# Fitting a nanobody to a charged and greasy patch of a reductase

How do you grip a surface that mixes positive charge, greasy side chains and exposed backbone? Each asks for a different partner, and any polar group we bury needs something to replace the water it loses. That is the problem posed by our site on the reductase component of 4-hydroxyphenylacetate 3-monooxygenase, from Pseudomonadota. All structures and binding effects here are computed estimates, awaiting confirmation by experiment.

Here is the target: MSQENEHRLRFRDAMASLPAAVNIITTDGPAGRCGITATAVCSVTDTPPTLLVCINRNSAMNPVFQQNGRLCINVLNHKQEQMARHFAGMTDICMEDRFRVEEWYCGMLGLPVLRHTLTSLAGEIEQIQSIGTHQVYLVQIKQIALSEADNGLIYFKRNFHSLMQEIAAV

And here is our starting nanobody: EVQLVESGGGLVQPGGSLTLSCAASGFIVILDDMAWYRQAPGKKRELVAYIRSSALIIYMKSVKGRFTISRDNAKNSVYLQMNSLRAEDTAVYYCAALDGFDIQIYWGQGTLVTVSS

A model of the two together, with the target as the first chain:
Amino acid sequence: MSQENEHRLRFRDAMASLPAAVNIITTDGPAGRCGITATAVCSVTDTPPTLLVCINRNSAMNPVFQQNGRLCINVLNHKQEQMARHFAGMTDICMEDRFRVEEWYCGMLGLPVLRHTLTSLAGEIEQIQSIGTHQVYLVQIKQIALSEADNGLIYFKRNFHSLMQEIAAV
Amino acid sequence: EVQLVESGGGLVQPGGSLTLSCAASGFIVILDDMAWYRQAPGKKRELVAYIRSSALIIYMKSVKGRFTISRDNAKNSVYLQMNSLRAEDTAVYYCAALDGFDIQIYWGQGTLVTVSS
Repeated sequence: MSQENEHRLRFRDAMASLPAAVNIITTDGPAGRCGITATAVCSVTDTPPTLLVCINRNSAMNPVFQQNGRLCINVLNHKQEQMARHFAGMTDICMEDRFRVEEWYCGMLGLPVLRHTLTSLAGEIEQIQSIGTHQVYLVQIKQIALSEADNGLIYFKRNFHSLMQEIAAV
Repeated sequence: EVQLVESGGGLVQPGGSLTLSCAASGFIVILDDMAWYRQAPGKKRELVAYIRSSALIIYMKSVKGRFTISRDNAKNSVYLQMNSLRAEDTAVYYCAALDGFDIQIYWGQGTLVTVSS
């Protein structure tokens, strides 16, 4: 194994130790409807509200996001692990069947929005930068759906975990 | 895109052995975990054996002691040595690989193993 590959493996192990919120990134439009499970989501600024999303350049879904020019970030709660597994390809459910009408609706910006998330954020892609194997999408958020406080879904040490909030007495 | 190709399936008598191989191909590929799943007719796909790059190995109960999973990271390959085969091991066997960085799993096309007299 080359020294470069050993360094990449160590980096992947290090990133696996960073607990991250689980999202499903979705789009629909002229290029079609798709979605992908991802943790590479980060706020950039609130003036204007902007976040970034990183998508592997070799994903078949990358051209769909680019051509549609808009996307929704669906931030998952602890009860939505199975949906995360679907959009990560961990089940044998095809893309079309993942968008069950009981769970999804055509919502903000005409995008697929997952019901009962912690929050969903819909926006327009303003910039795309290529870095190594990935594209960084800078997304200006146009519409936001918030829900009541709830428990989160975390990816940590290559496994899904429920994050159960604990409220201390005031 | 990552392509996984299985080989080594076939017809074998009860008590026999087979070695399944799976190679990842395409451009530069880093795979964190690799696994074998199987699906018998009319049944759901089930995990058979799992191996992480850090040597964490898991087997389903019915194959433990009979099957051995191994991998060769230099060749981006995973292997399943199947010994003491039984009729209930008949299934299509699928190679799977996890990209833990992008949280995506890749599947092969499957290879048929038939254990019959």

Numbering runs sequentially along each chain, without any antibody scheme.

The nanobody leans mostly on CDR3. Its Asp99 pairs with target Arg12, Phe101 rests against a helix, Asp102 hydrogen-bonds to target side chains, and Gln104 and Ile105 bond to target backbone. From CDR1, Asp32 forms salt bridges with target Arg12 and Arg158. Every swap is in the nanobody, and we compare each variant with the current lead, initially this design.

## Leucine at 102 and 105

Leucine in place of both Asp102 and Ile105 is predicted to diminish binding. Leu102 still touches target Asn56 and His134, but cannot hydrogen-bond to them as aspartate does. Leu105 keeps the backbone bond to target Ala88 and the contact with Gly89 and Met90. The lost polar bonds look the likelier cause, though the swaps come together.

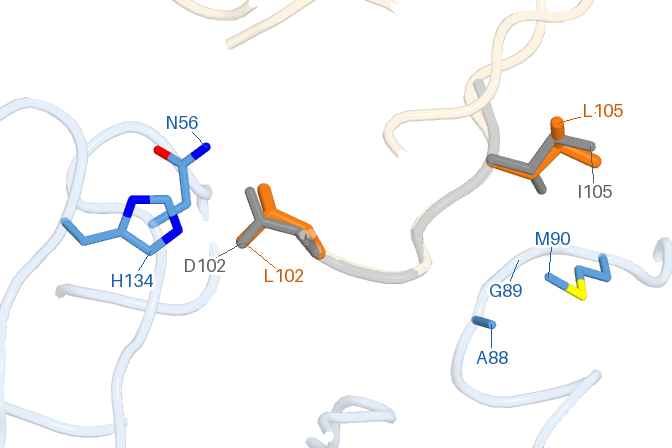
Leucine in place of Asp102 and Ile105, with old side chains gray, new ones orange, and target Asn56, Ala88, Gly89, Met90 and His134 blue. Each close-up shows one of several predicted models, with close polar atoms joined by dashes; the description keeps to bonds found in a majority of the models.

## Aspartate at 27, leucine at 101

Aspartate in place of Phe27, with leucine in place of Phe101, is predicted to be tolerated. Residue 27 now only grazes target Asn58. The smaller Leu101 holds target Arg12 and Met15 but lets go of Phe11 and His134. Apparently neither ring is essential, but with no gain, the current lead stays.

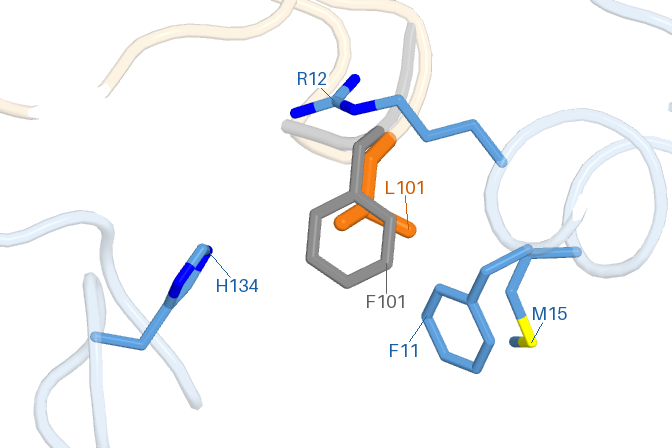
Leucine in place of Phe101, beside target Phe11, Arg12, Met15 and His134.

## Leucine at 102

Alone, leucine in place of Asp102 is predicted to be severely damaging. We remove the carboxylate that bonds to target Asn56 and His134, and the nanobody can no longer be placed reliably. Why this swap fares less badly alongside Leu105, the contacts do not tell us.

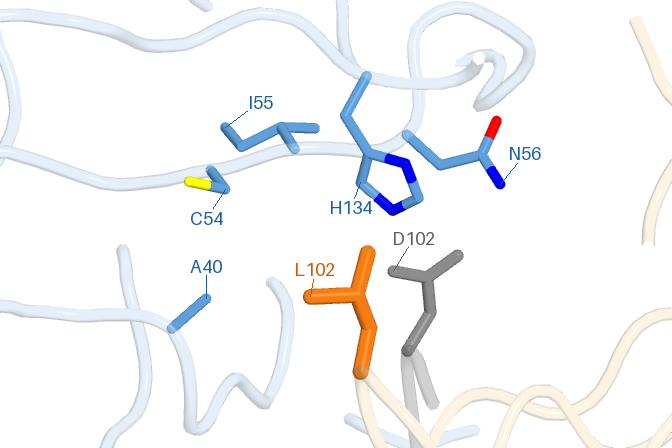
Leucine in place of Asp102, among target Ala40, Cys54, Ile55, Asn56 and His134.

## Threonine at 102

With threonine in place of Asp102, we expect a much weaker binder. Again, no trustworthy complex emerges. Threonine can hydrogen-bond, so polarity alone seems insufficient: target Asn56 and His134 may need aspartate's reach or charge.

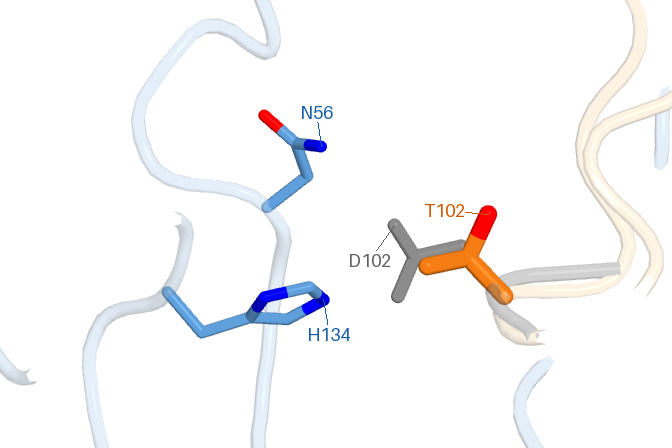
Threonine in place of Asp102, near target Asn56 and His134.

## Isoleucine at 52, valine at 98

Isoleucine in place of Arg52 and valine in place of Leu98 are together predicted to be damaging. Removing Arg52 relieves a like-charge encounter with target Arg158, but also ends their packing. Val98 loses leucine's faint touch on target Met90 and Tyr155. Perhaps the lost contact outweighs the relief.

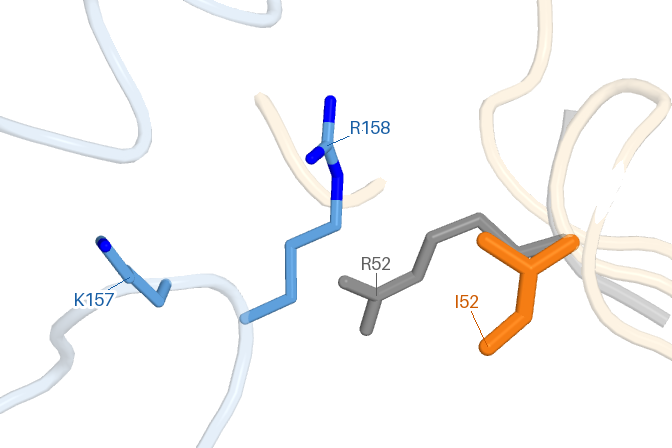
Isoleucine in place of Arg52, with target Lys157 and Arg158.

## Glutamate at 100, glycine at 102

Put glutamate in place of Gly100 and glycine in place of Asp102, and predicted binding diminishes sharply. There is no dependable structure to inspect. Losing aspartate's bonds to target Asn56 and His134 could be explanation enough, so we learn little about glutamate.

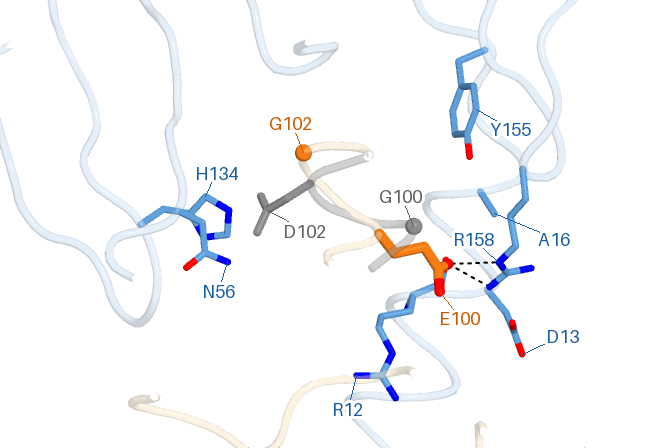
Glutamate in place of Gly100 and glycine in place of Asp102, with target residues including Arg12, Asn56, His134 and Tyr155.

## Phenylalanine at 32, proline at 100

Phenylalanine in place of Asp32, plus proline in place of Gly100, leaves predicted binding about level. The salt bridges from residue 32 to target Arg12 and Arg158 disappear, while proline settles against Arg158 and nanobody Leu31 meets target Arg8 and Leu9. Gains and losses may cancel, and this variant is not carried forward.

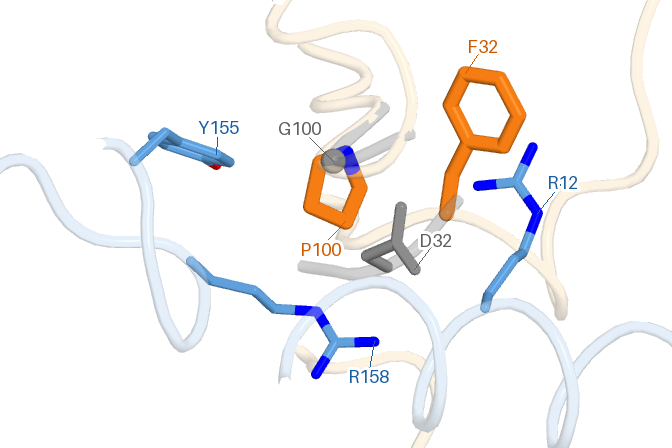
Phenylalanine in place of Asp32 and proline in place of Gly100, near target Arg12, Tyr155 and Arg158.

## Proline at 100, methionine at 105

Proline in place of Gly100, now with methionine in place of Ile105, is predicted to boost binding. Where glycine hardly reaches the target, proline lies against Arg158, and its ring may also stiffen the loop. Met105 keeps the backbone bond to target Ala88 and the contact with Met90, while releasing Gly89. Nanobody Asp33 gains a salt bridge to target Arg158. We cannot divide the credit, and both swaps enter the current lead.

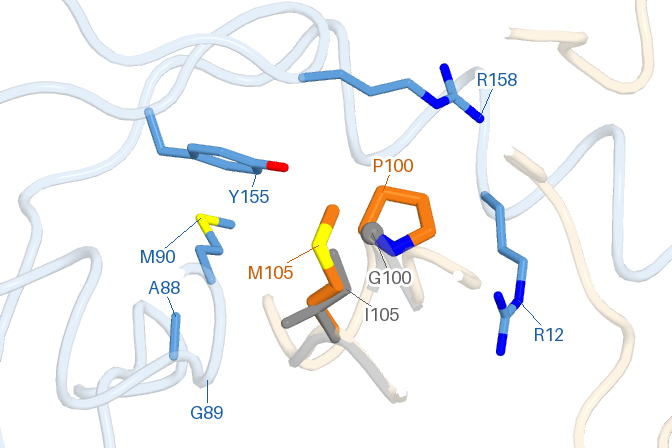
Proline in place of Gly100 and methionine in place of Ile105, with target residues including Ala88, Met90 and Arg158.

## Leucine at 103

Leucine in place of Ile103 is expected to give a weaker binder. The side chain stays on target Tyr155 but trades Thr39 for Thr37 and Phe160. Meanwhile, target Arg158 loses its salt bridge with nanobody Asp33 and its packing with Arg52. Moving a branch point, it seems, can disturb contacts elsewhere.

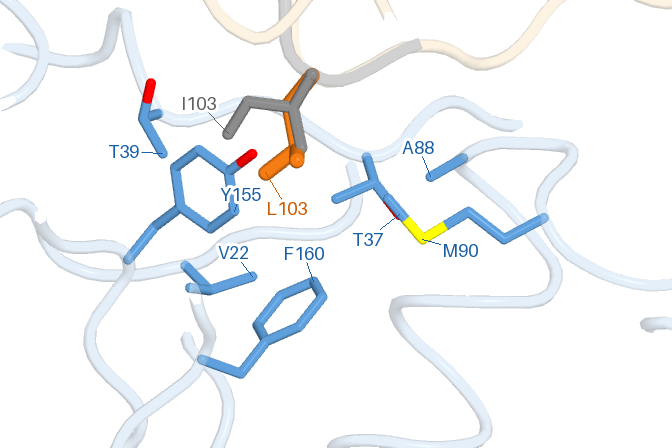
Leucine in place of Ile103, among target residues including Thr37, Thr39, Tyr155 and Phe160.

## Alanine at 28, valine at 53

Alanine in place of Ile28, with valine in place of Ser53, is predicted to be advantageous. Neither original residue has a lasting contact, and the newcomers merely brush target Asn5 and Leu9, respectively. But CDR1 rearranges its contacts: Leu31 gains target Arg8 and Leu9, Ile30 moves to target Met1, and Phe27 leaves target Asn58. The benefit may therefore be indirect. We carry both swaps forward.

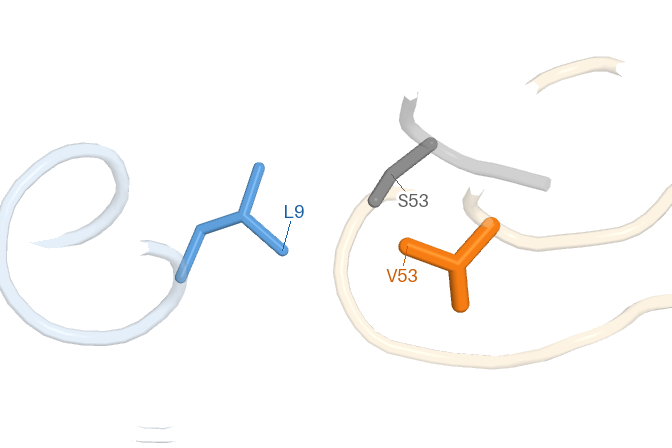
Valine in place of Ser53, beside target Leu9.

## Aspartate at 100, serine at 105

We expect a weaker binder from aspartate in place of Pro100 and serine in place of Met105. Yet Asp100 adds a salt bridge to target Arg158, and Ser105 retains target Ala88 and Met90. The cost may lie elsewhere: nanobody Arg52 loses the hydrogen bonds it makes in the current lead, to target Asn159 and the Arg158 backbone, and Leu98 comes off target Met90.

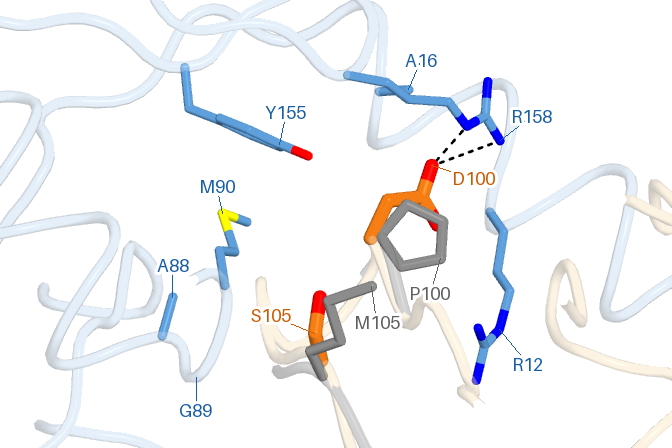
Aspartate in place of Pro100 and serine in place of Met105, with target residues including Ala88, Met90 and Arg158.

## Tyrosine at 99, leucine at 105

Tyrosine in place of Asp99, with leucine in place of Met105, is predicted to be highly damaging. The modelled placement becomes uncertain. Neutral tyrosine cannot reproduce aspartate's salt bridge to target Arg12, but either swap could be responsible.

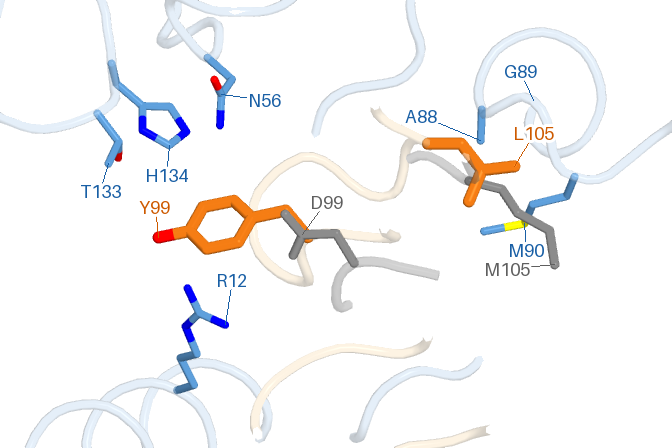
Tyrosine in place of Asp99 and leucine in place of Met105, with target residues including Arg12, Ala88 and Met90.

## Tyrosine at 32

With tyrosine in place of Asp32, the variant is expected to be a stronger binder, and it becomes the current lead. A salt bridge to target Arg12 gives way to a glancing touch, and nanobody Ile103 loses target Thr39, so the contacts do not explain the gain. One possibility is that this bridge barely repays the cost of stripping water from its charges.

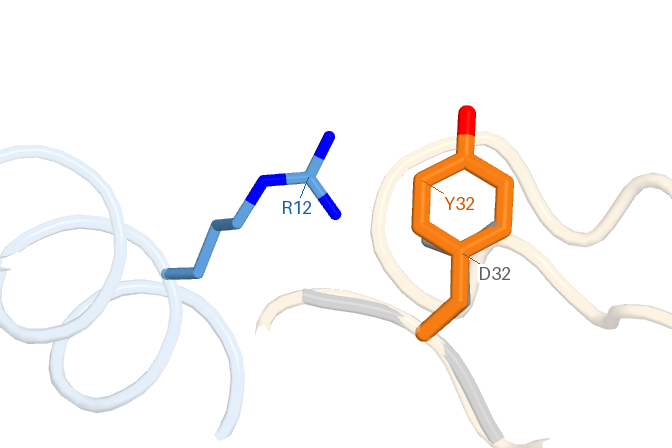
Tyrosine in place of Asp32, beside target Arg12.

## Phenylalanine at 31

Phenylalanine in place of Leu31 is predicted to be tolerated, without benefit. The ring keeps target Arg8, Leu9 and Arg12 and adds Asn5, while its backbone bonds to Arg12. However, nanobody Gln104 loses its bond to the backbone of target Phe87, possibly offsetting the extra contact. Leucine stays.

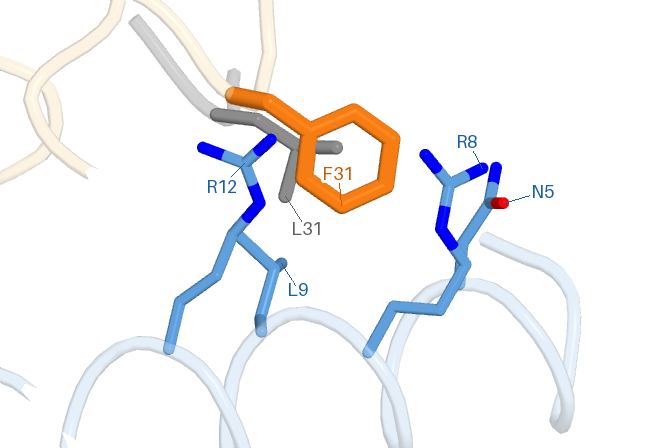
Phenylalanine in place of Leu31, alongside target Asn5, Arg8, Leu9 and Arg12.

## Arginine at 99, leucine at 103

Arginine in place of Asp99 and leucine in place of Ile103 are predicted to diminish binding greatly. No convincing arrangement is found. Residue 99 now carries the same charge as its former partner, target Arg12, so repulsion is plausible. Remember, though, that Leu103 is unfavorable by itself in an earlier variant.

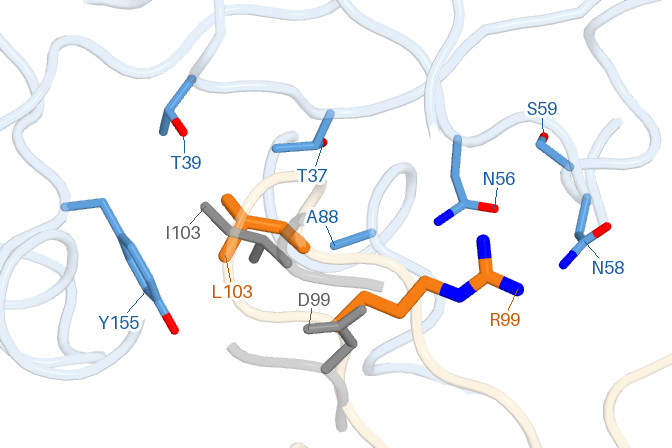
Arginine in place of Asp99 and leucine in place of Ile103, with target residues including Thr39, Asn56, Asn58 and Tyr155.

## Lysine at 52, arginine at 105

Take lysine in place of Arg52 and arginine in place of Met105, and the expected result is a far weaker binder. Lysine preserves the charge but loses arginine's hydrogen bonds to target Asn159 and the Arg158 backbone. Arg105 keeps methionine's contacts and adds a bond to the backbone of target Met90. Losing the guanidinium at 52 may matter, as may introducing charge at 105.

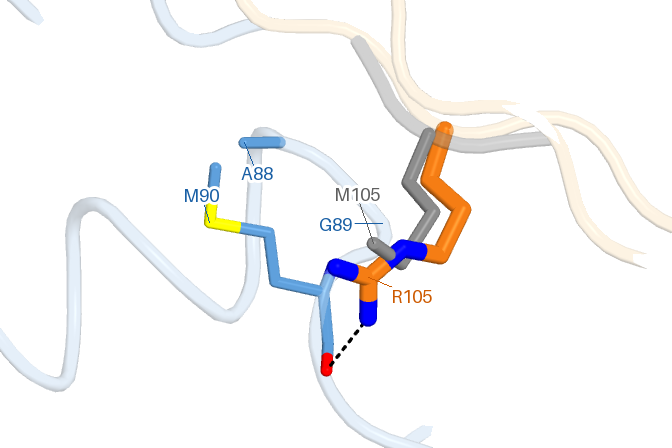
Arginine in place of Met105, beside target Ala88, Gly89 and Met90.

## Leucine at 105

By itself, leucine in place of Met105 is predicted to be severely damaging. Leucine keeps the backbone bond to target Ala88, stays against Met90 and even adds Gly89, so the contacts offer no explanation. Methionine's flexible, unbranched chain may simply fit better. This also warns us against blaming Tyr99 alone in the earlier pairing.

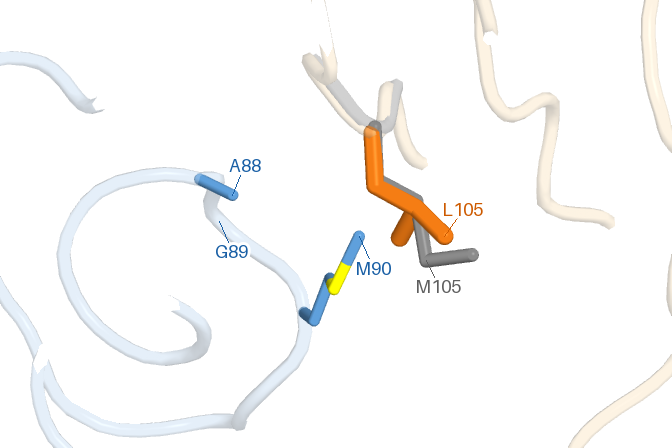
Leucine in place of Met105, near target Ala88, Gly89 and Met90.

## The resulting design

Our best design overall carries alanine in place of Ile28, tyrosine in place of Asp32, valine in place of Ser53, proline in place of Gly100 and methionine in place of Ile105. It is expected to be a much stronger binder than the start, and its interface is modelled with confidence.

Its sequence is: EVQLVESGGGLVQPGGSLTLSCAASGFAVILYDMAWYRQAPGKKRELVAYIRVSALIIYMKSVKGRFTISRDNAKNSVYLQMNSLRAEDTAVYYCAALDPFDIQMYWGQGTLVTVSS

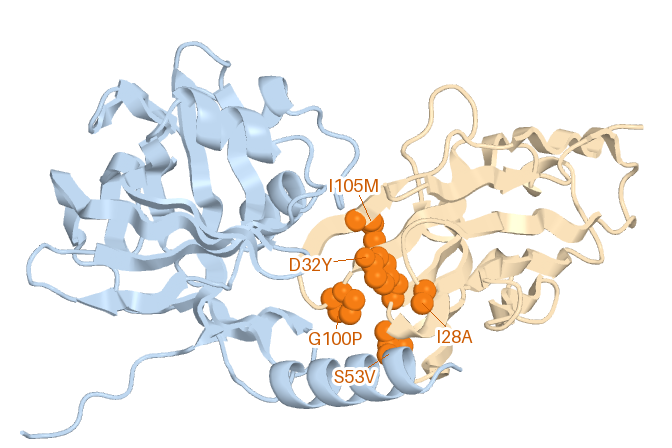
The whole final complex, with the target pale blue, the nanobody pale orange and side chains that differ from the start as orange spheres.

## What this target wants

The predictions favor a CDR3 with precisely placed acids. Keep Asp102 facing target Asn56 and His134, since every variant replacing it fares worse. Keep Asp99 opposite target Arg12 too, although that evidence comes only from paired swaps.

Around them, shape appears to matter. The predictions prefer isoleucine at 103, against target Tyr155, and methionine at 105, against target Met90; avoid leucine at either. Pro100, against target Arg158, is favored in company with Met105. Nanobody Gln104 and Trp107 bond to target backbone, and Arg45 pairs with target Asp92, though these positions are untested.

In the other loops, the predictions favor retaining Arg52 by target Arg158 and Asn159, tyrosine over aspartate at 32, and Ala28 with Val53. Nanobody positions 31 and 101, against the target's first helix, seem to accept either leucine or phenylalanine. And avoid adding salt bridges for their own sake: even beside these arginines, an extra ion pair does not guarantee stronger predicted binding.